Client: My nanobody covers a mostly helical surface near the C-terminus of a cold shock domain-containing protein from Microbacteriaceae bacterium.

Target: MPTGHVKFFDNVKGFGFVQSDEGTEAFLHVSNLPDGTTDIKPGTRIEYSIVDSKRGAQVMTMRIIEVPESLEKKQRANARMKNEDLVILVEGLISALDKIRPGIEHGRLPEGASAEKLARLLRTLADQLHS

Starting nanobody: QVQLVQSGGGLVQAGGSLRLSCAASVRISSLLGMGWYRQAPGKQRELVADIYYNGATAYADSGKGRFTISRDNAKNTVYLQMNRLKPEDTAVYYCHAASEEQLTGAAWGQGTQVTVSS

Predicted complex (target, then binder):
Amino acid sequence: MPTGHVKFFDNVKGFGFVQSDEGTEAFLHVSNLPDGTTDIKPGTRIEYSIVDSKRGAQVMTMRIIEVPESLEKKQRANARMKNEDLVILVEGLISALDKIRPGIEHGRLPEGASAEKLARLLRTLADQLHS
Amino acid sequence: QVQLVQSGGGLVQAGGSLRLSCAASVRISSLLGMGWYRQAPGKQRELVADIYYNGATAYADSGKGRFTISRDNAKNTVYLQMNRLKPEDTAVYYCHAASEEQLTGAAWGQGTQVTVSS
């Protein structure tokens, strides 16, 4: 059975379109959504069957494979810190990294909960750089 | 060597509140961060909450929305306010501190028992 995603769906009018992984489109009617559903988010990945009609391919049966993460959720998770707060984060990390060098030189490495705290701060900075 | 002294545990009814305190032997503003961990019988020690040098906080899902970590730099003390306590919160709670200068050394508090009865 083809796989693809919901391209568009109007839950007021009760129809939309799906697009296969190969790029072909098919009409999606609300009556062919899984039981108890009247809406489906664009980008939802689906496995489906089609029937050909004079007006083109139409979805006959479908099941949901994967619901997309919302773009809003991604943007919120990656929200940029204020510049002044980012400077504070960077300055503290520079200080911490500079101070661990003598320990490394003497065979002492960050471990356990201390390493985890440093790693979380480093990951926070990486997220700020990776927009 | 950073020393941590904990206080504030005990027995409380479900739905109640407790505040844990952890006093440090050094200025807590000079530490990379401090935090609270807990260990229930038969379970691994797990993070509850962290507070870092810049004031940022992180919370484990189990206490999110009910627990608040805070600090008082003048008193060199970190607090964990625990509200709406559940029997599942019963554990030994440990304070932890990370020094920038010796991140290979851990400073742990002595542990305090929190028991939540139904």
């Amino acid at each position: 059975m083809p796989t693809g995603h919901v391209k568009f769906f109007d839950n007021v009018k009760g129809f939309g379109f799906v697009q296969s992984d190969e790029g072909t489109e098919a009409f999606l009617h609300v009556s062919n959504l899984p039981d108890g559903t009247t809406d489906i988010k664009p980008g939802t990945r689906i496995e489906y069957s089609i029937v050909d009609s004079k007006r083109g391919a139409q979805v006959m049966t479908m099941r949901i494979i994967e619901v997309p993460e919302s773009l809003e959720k991604k943007q919120r998770a990656n929200a940029r810190m204020k510049n002044e707060d980012l400077v504070i984060l960077v300055e503290g990390l520079i200080s911490a990294l500079d101070k661990i060098r003598p320990g490394i030189e003497h065979g002492r490495l960050p471990e356990g909960a201390s390493a985890e705290k440093l790693a979380r701060l480093l990951r926070t900075l990486a997220d700020q750089l990776h927009s | 060597q950073v020393q941590l002294v904990q206080s504030g545990g005990g027995l409380v009814q479900a739905g109640g509140s407790l505040r844990l305190s952890c006093a440090a032997s050094v200025r807590i503003s000079s530490l990379l961060g401090m935090g609270w961990y807990r260990q229930a019988p038969g379970k691994q020690r797990e993070l509850v909450a962290d507070i870092y040098y810049n004031g940022a906080t992180a919370y484990a899902d189990s206490g999110k929305g009910r627990f608040t970590i805070s600090r008082d730099n003048a008193k060199n003390t970190v607090y964990l306010q625990m509200n709406r306590l559940k029997p599942e919160d019963t554990a030994v709670y440990y304070c932890h501190a990370a020094s920038e200068e010796q991140l290979t050394g851990a400073a742990w508090g002595q542990g305090t028992q929190v028991t939540v009865s139904s």

How does it sit there?

Consultant: Every structure and outcome here is a computational prediction, not an assay result. Numbered sequentially rather than by an antibody scheme, the binder's L32, Y53 and L103 meet hydrophobic target side chains, including I88, I100, L118 and L121. Its D50, Y52, H96 and E100 engage the target's positively charged K99, K117 and R120. This design is the first incumbent, meaning the best so far.

Client: What does G35L/Y52F/E101D do?

Consultant: It makes a far poorer predicted binder, with no reliable pose. Phenylalanine lacks the hydroxyl of binder Y52, which hydrogen-bonds to target R120. Leucine also adds bulk near target K117, so the cause is uncertain.

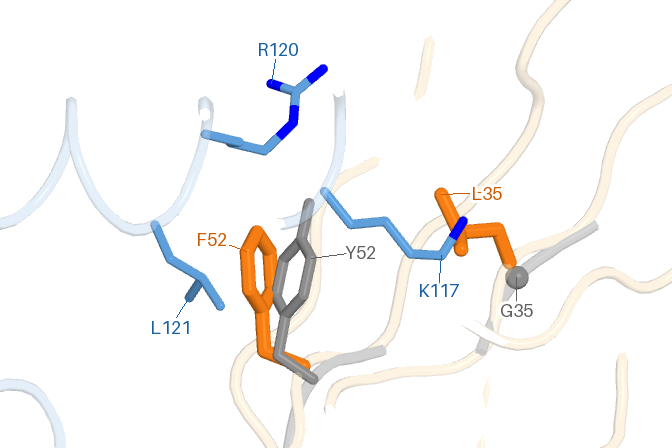
Y52F/G35L on the earlier pose near target K117, R120 and L121, with old side chains gray, new ones orange and target residues blue. Dashes in these pictures mark polar contacts in a single prediction; the description keeps to bonds found in a majority of the models.

Client: And A58L/E101D/L103P?

Consultant: Computed binding goes down, and the placement becomes uncertain. Binder L103 rests against target I100, P110 and L118. Proline may reach them less well, while aspartate shortens the side chain beside target K99.

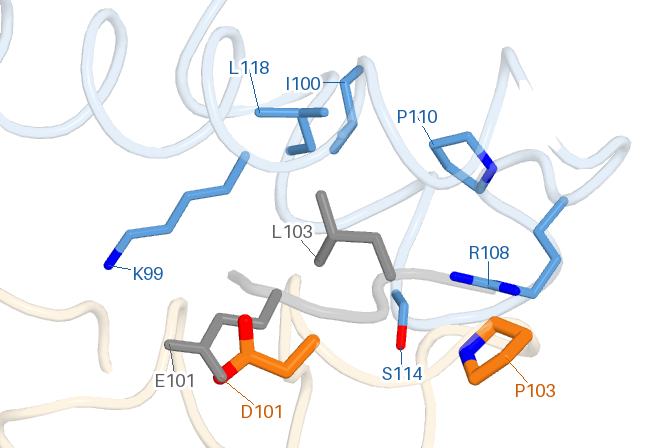
L103P/E101D on the earlier pose, near target K99, I100, P110 and L118.

Client: How about G35D/Y53R/N54R/E100N?

Consultant: That mutant is far less likely to bind, by the model, and has no dependable pose. It puts positive charges where binder Y53 and N54 meet hydrophobic target I88, and removes E100's salt bridge with target K99.

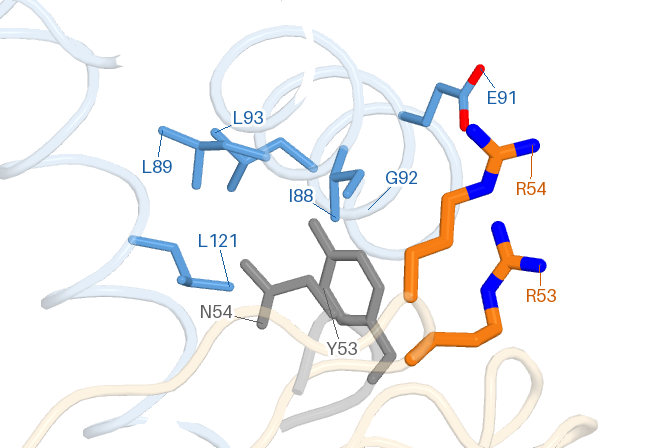
Y53R/N54R with target I88, L89, G92 and L121.

Client: What about Y53F/A56S/A98K?

Consultant: It is predicted to bind more weakly, without a settled position. Phenylalanine cannot make binder Y53's hydrogen bond to the backbone of target L89. The new lysine, near target S114, may also be repelled by K117 on that helix.

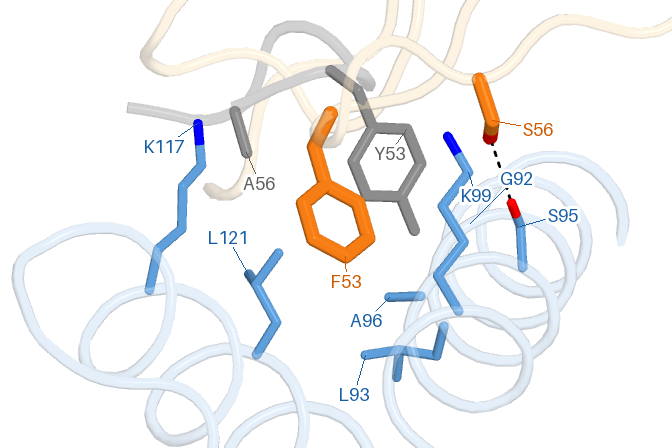
Y53F/A56S with target G92, L93, K117 and L121.

Client: And G55R/E100P?

Consultant: Computed binding goes up, making this the incumbent. Binder P100 only grazes target K99, giving up glutamate's salt bridge there and hydrogen bond to target S95, but binder E101 takes over the salt bridge. Binder R55 makes no lasting contact, so the contacts don't readily explain the gain.

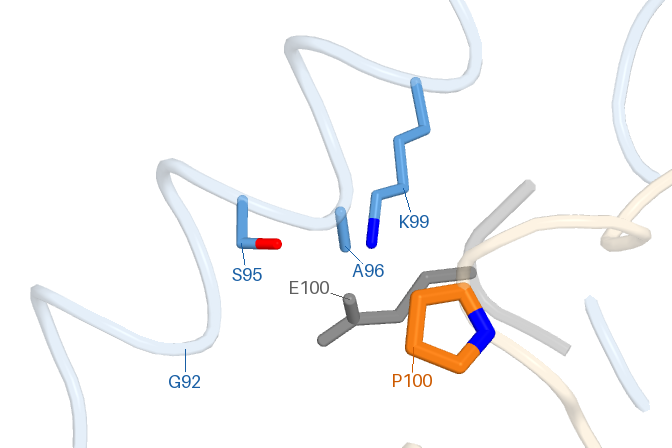
E100P beside target S95, A96 and K99.

Client: What does D50E/E101G do to that incumbent?

Consultant: It is expected to hurt badly, and no credible pose emerges. Both mutations affect salt bridges: glycine removes the one to target K99, and the longer glutamate may fit target K117 less well than binder D50 does.

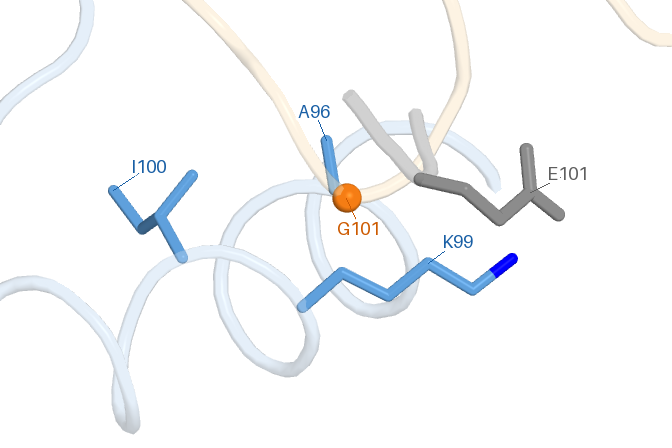
E101G on the earlier pose, near target A96, K99 and I100.

Client: How does G33Y/Y53W/A58D fare?

Consultant: It is a much poorer predicted binder, and the pose shifts. Binder W53 hydrogen-bonds to the backbone of target D85, whereas tyrosine reached target L89 and L93. Binder D58 gains a salt bridge with target R120. However, binder Y33 now leans on target K117 while D50 and Y52 lose their packing against it, suggesting that the new ring displaces them.

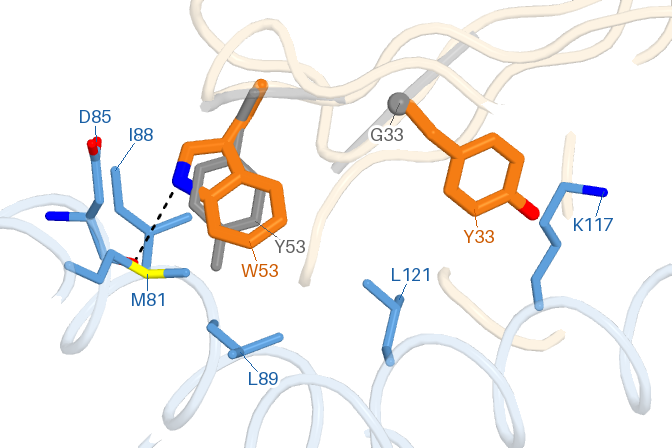
Y53W/G33Y with target D85, I88, L89 and K117, the old binder laid onto the new pose.

Client: And G35D/E101L?

Consultant: Computed binding drops sharply, leaving the pose unresolved. Leucine cannot keep the salt bridge to target K99. Aspartate might seem to suit target K117, but binder G35 may leave no room for a side chain.

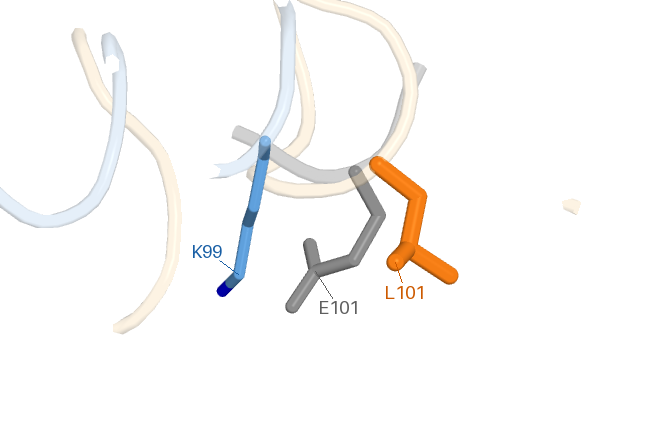
E101L on the earlier pose, beside target K99.

Client: What about P100A/E101G/L103R?

Consultant: The model makes it far less likely to bind and cannot place it reliably. The salt bridge to target K99 goes again, and arginine brings a charge to the greasy spot that binder L103 fills against target I100 and P110.

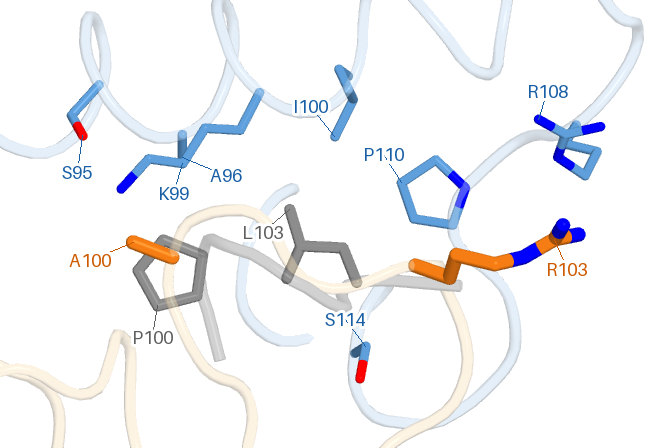
L103R/P100A on the earlier pose, near target K99, I100 and P110.

Client: And G33D/M34F/G35E/Y53G?

Consultant: It is predicted to bind far more weakly, with no trustworthy pose. Glycine removes binder Y53's ring from target I88, L89, G92 and L121. The other mutations enlarge residues that only brush target K117, possibly crowding it.

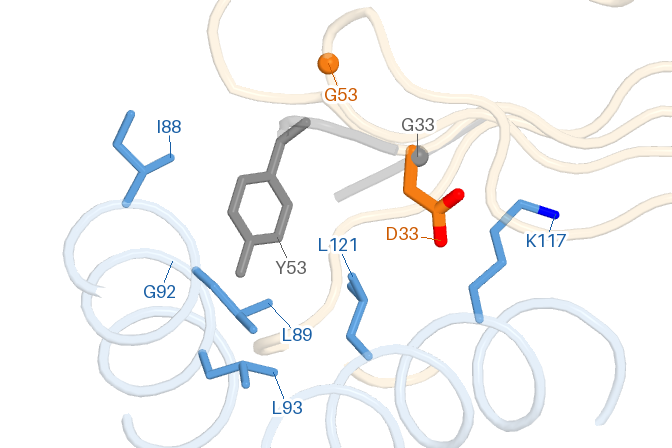
Y53G/G33D on the earlier pose, near target I88, L89, K117 and L121.

Client: How about D50W/N54W?

Consultant: Expect it to hurt greatly, as no clear pose forms. Tryptophan cannot replace binder D50's salt bridge with target K117, and may be too bulky where binder N54 skims target I88 and L89.

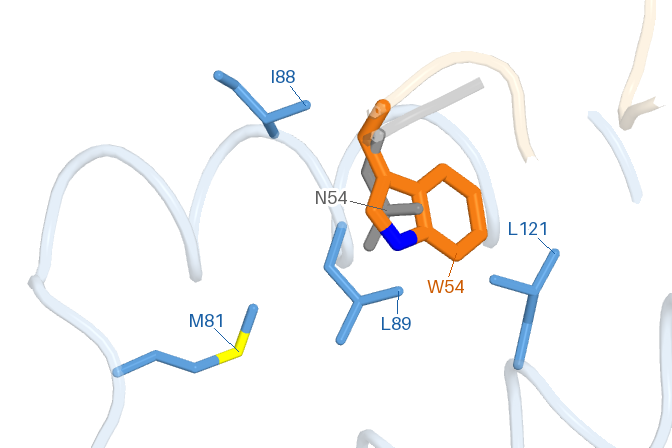
N54W on the earlier pose, near target M81, I88, L89 and L121.

Client: What does L32I/P100L/L103S do?

Consultant: Computed binding is about level, so the incumbent stays. Binder I32 keeps target L121 but loses L118. Binder S103 lets go of target I100 and P110, while binder L100 now covers them, along with target A96 and K99. One leucine seems to stand in for the other.

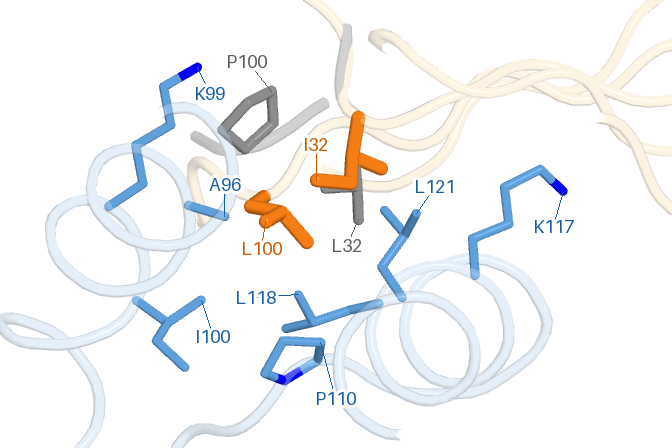
P100L/L32I with target I100, P110, L118 and L121, the old binder laid onto the new pose.

Client: And Y52R/A98L?

Consultant: This is a far poorer predicted binder, of uncertain placement. Binder Y52 lies against target K117, R120 and L121, where arginine would probably meet repulsion. Leucine's own effect near target S114 cannot be separated out.

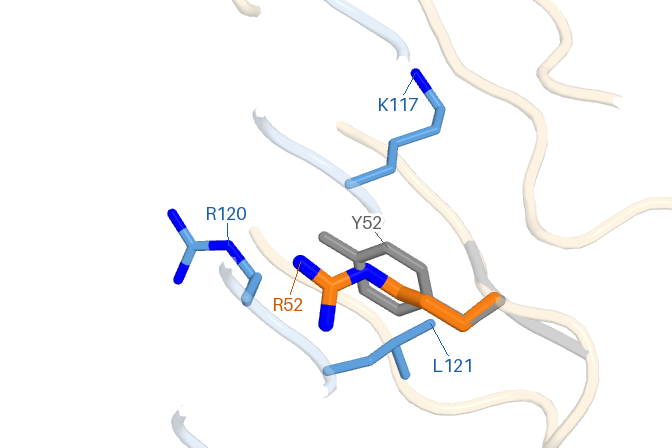
Y52R on the earlier pose, near target K117, R120 and L121.

Client: What about A58Y/A98L/L103I/A106G?

Consultant: It is predicted to bind more tightly and becomes the incumbent. Binder Y58 presses on target R120, which alanine scarcely reached. Binder L98 extends beyond target S114 to K117 and L118, and binder I103 trades target P110 for A96 and K99, keeping I100. Binder G106 adds a backbone hydrogen bond to target S114. Fuller packing plausibly helps, though no single mutation can take the credit.

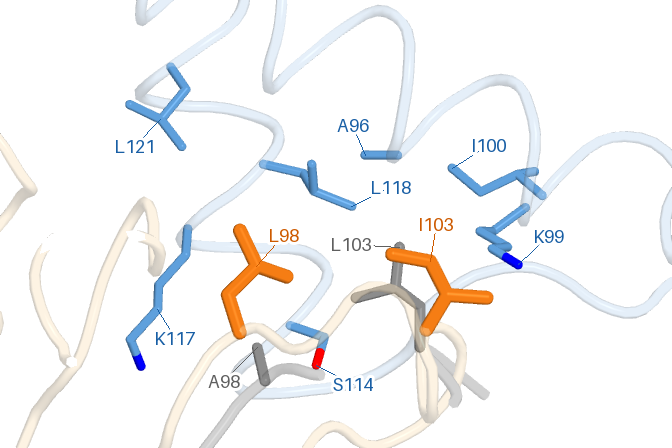
L103I/A98L with target A96, I100, S114, K117 and L118.

Client: And Y52G/H96N/I103L/G106K?

Consultant: Computed binding falls steeply, with no convincing pose. Binder Y52's ring leaves target K117 and R120, and asparagine may not reproduce binder H96's hydrogen bonds to target S114 and K117. Lysine could also disturb the backbone contact that binder G106 makes.

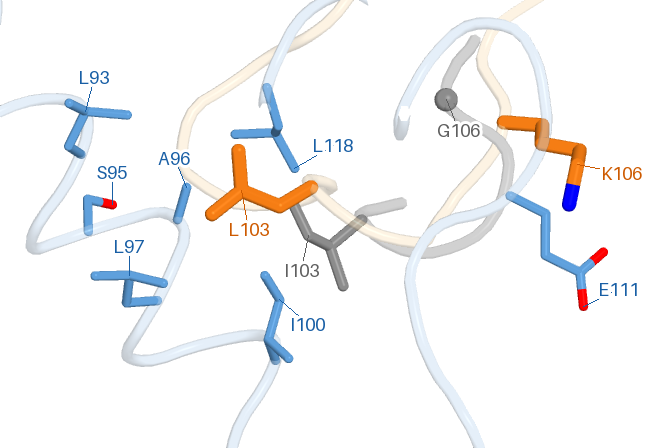
I103L/G106K on the earlier pose, near target A96, I100, E111 and L118.

Client: How does N54V/P100E/G105H fare?

Consultant: It is a better predicted binder and takes over as incumbent. Binder V54 gives target L89 a hydrophobic partner, where asparagine only grazed target M81. The restored binder E100 hydrogen-bonds to target S95. Binder H105 rests on target E111 and keeps glycine's backbone bond to target S114. Since E100P was also part of a gain, neither residue is clearly preferable there.

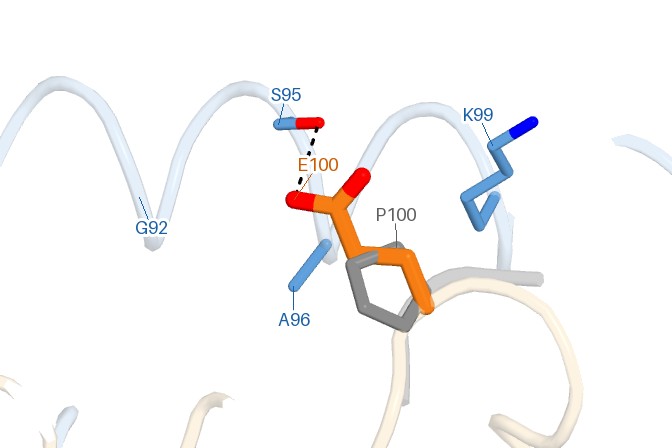
P100E beside target S95, A96 and K99.

Client: And L32K/V54L/H105S?

Consultant: It is expected to hurt severely, and the pose is in doubt. Lysine brings a charge where binder L32 meets target G92. Leucine may fit target L89 less well than valine, and serine offers target E111 less surface than histidine.

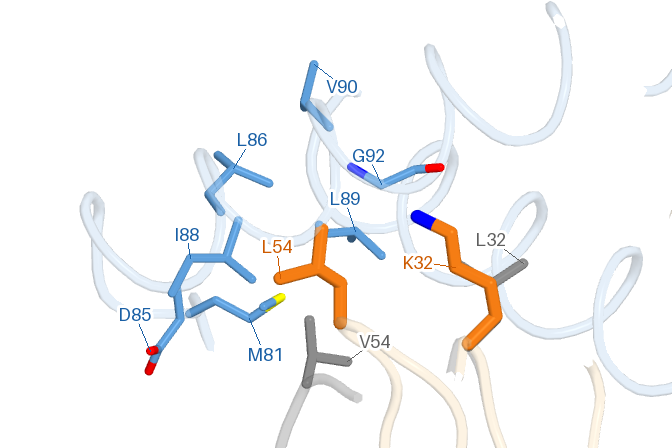
V54L/L32K on the earlier pose, near target I88, L89 and G92.

Client: Which design comes out best overall?

Consultant: The one carrying N54V/G55R/A58Y/A98L/L103I/G105H/A106G, with E100 restored. It is a far better predicted binder than the start, and its interface is modelled with confidence.

Final nanobody: QVQLVQSGGGLVQAGGSLRLSCAASVRISSLLGMGWYRQAPGKQRELVADIYYVRATYYADSGKGRFTISRDNAKNTVYLQMNRLKPEDTAVYYCHALSEEQITHGAWGQGTQVTVSS

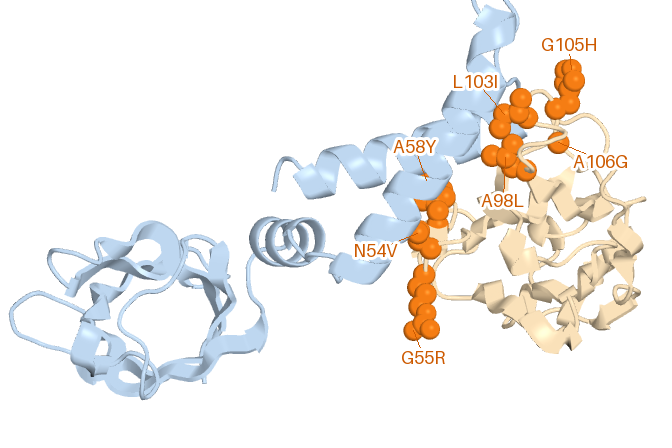
The final complex, target pale blue and binder pale orange, with side chains that differ from the start as orange spheres.

Client: So what does this target want?

Consultant: The predictions favor binder D50, Y52 and H96 around target K117, supplying an acid, an aromatic ring and a hydrogen bond. Binder Y53 suits target I88, L89 and L121, offering both a ring and a hydroxyl for the target backbone. Binder Y58 lies along target R120.

They also favor medium-sized hydrophobic side chains at binder positions 32, 54, 98 and 103, with CDR3 covering target I100. Binder residues 104 to 106 use their backbone to hold target E111 and S114, and every incumbent keeps a glutamate near target K99.

Mutations come in groups, so individual blame is tentative. Still, the predictions argue against enlarging binder G33 or G35, replacing D50, Y52, Y53 or E101, and putting positive charge against the target's hydrophobic patches or beside its K117 and R120.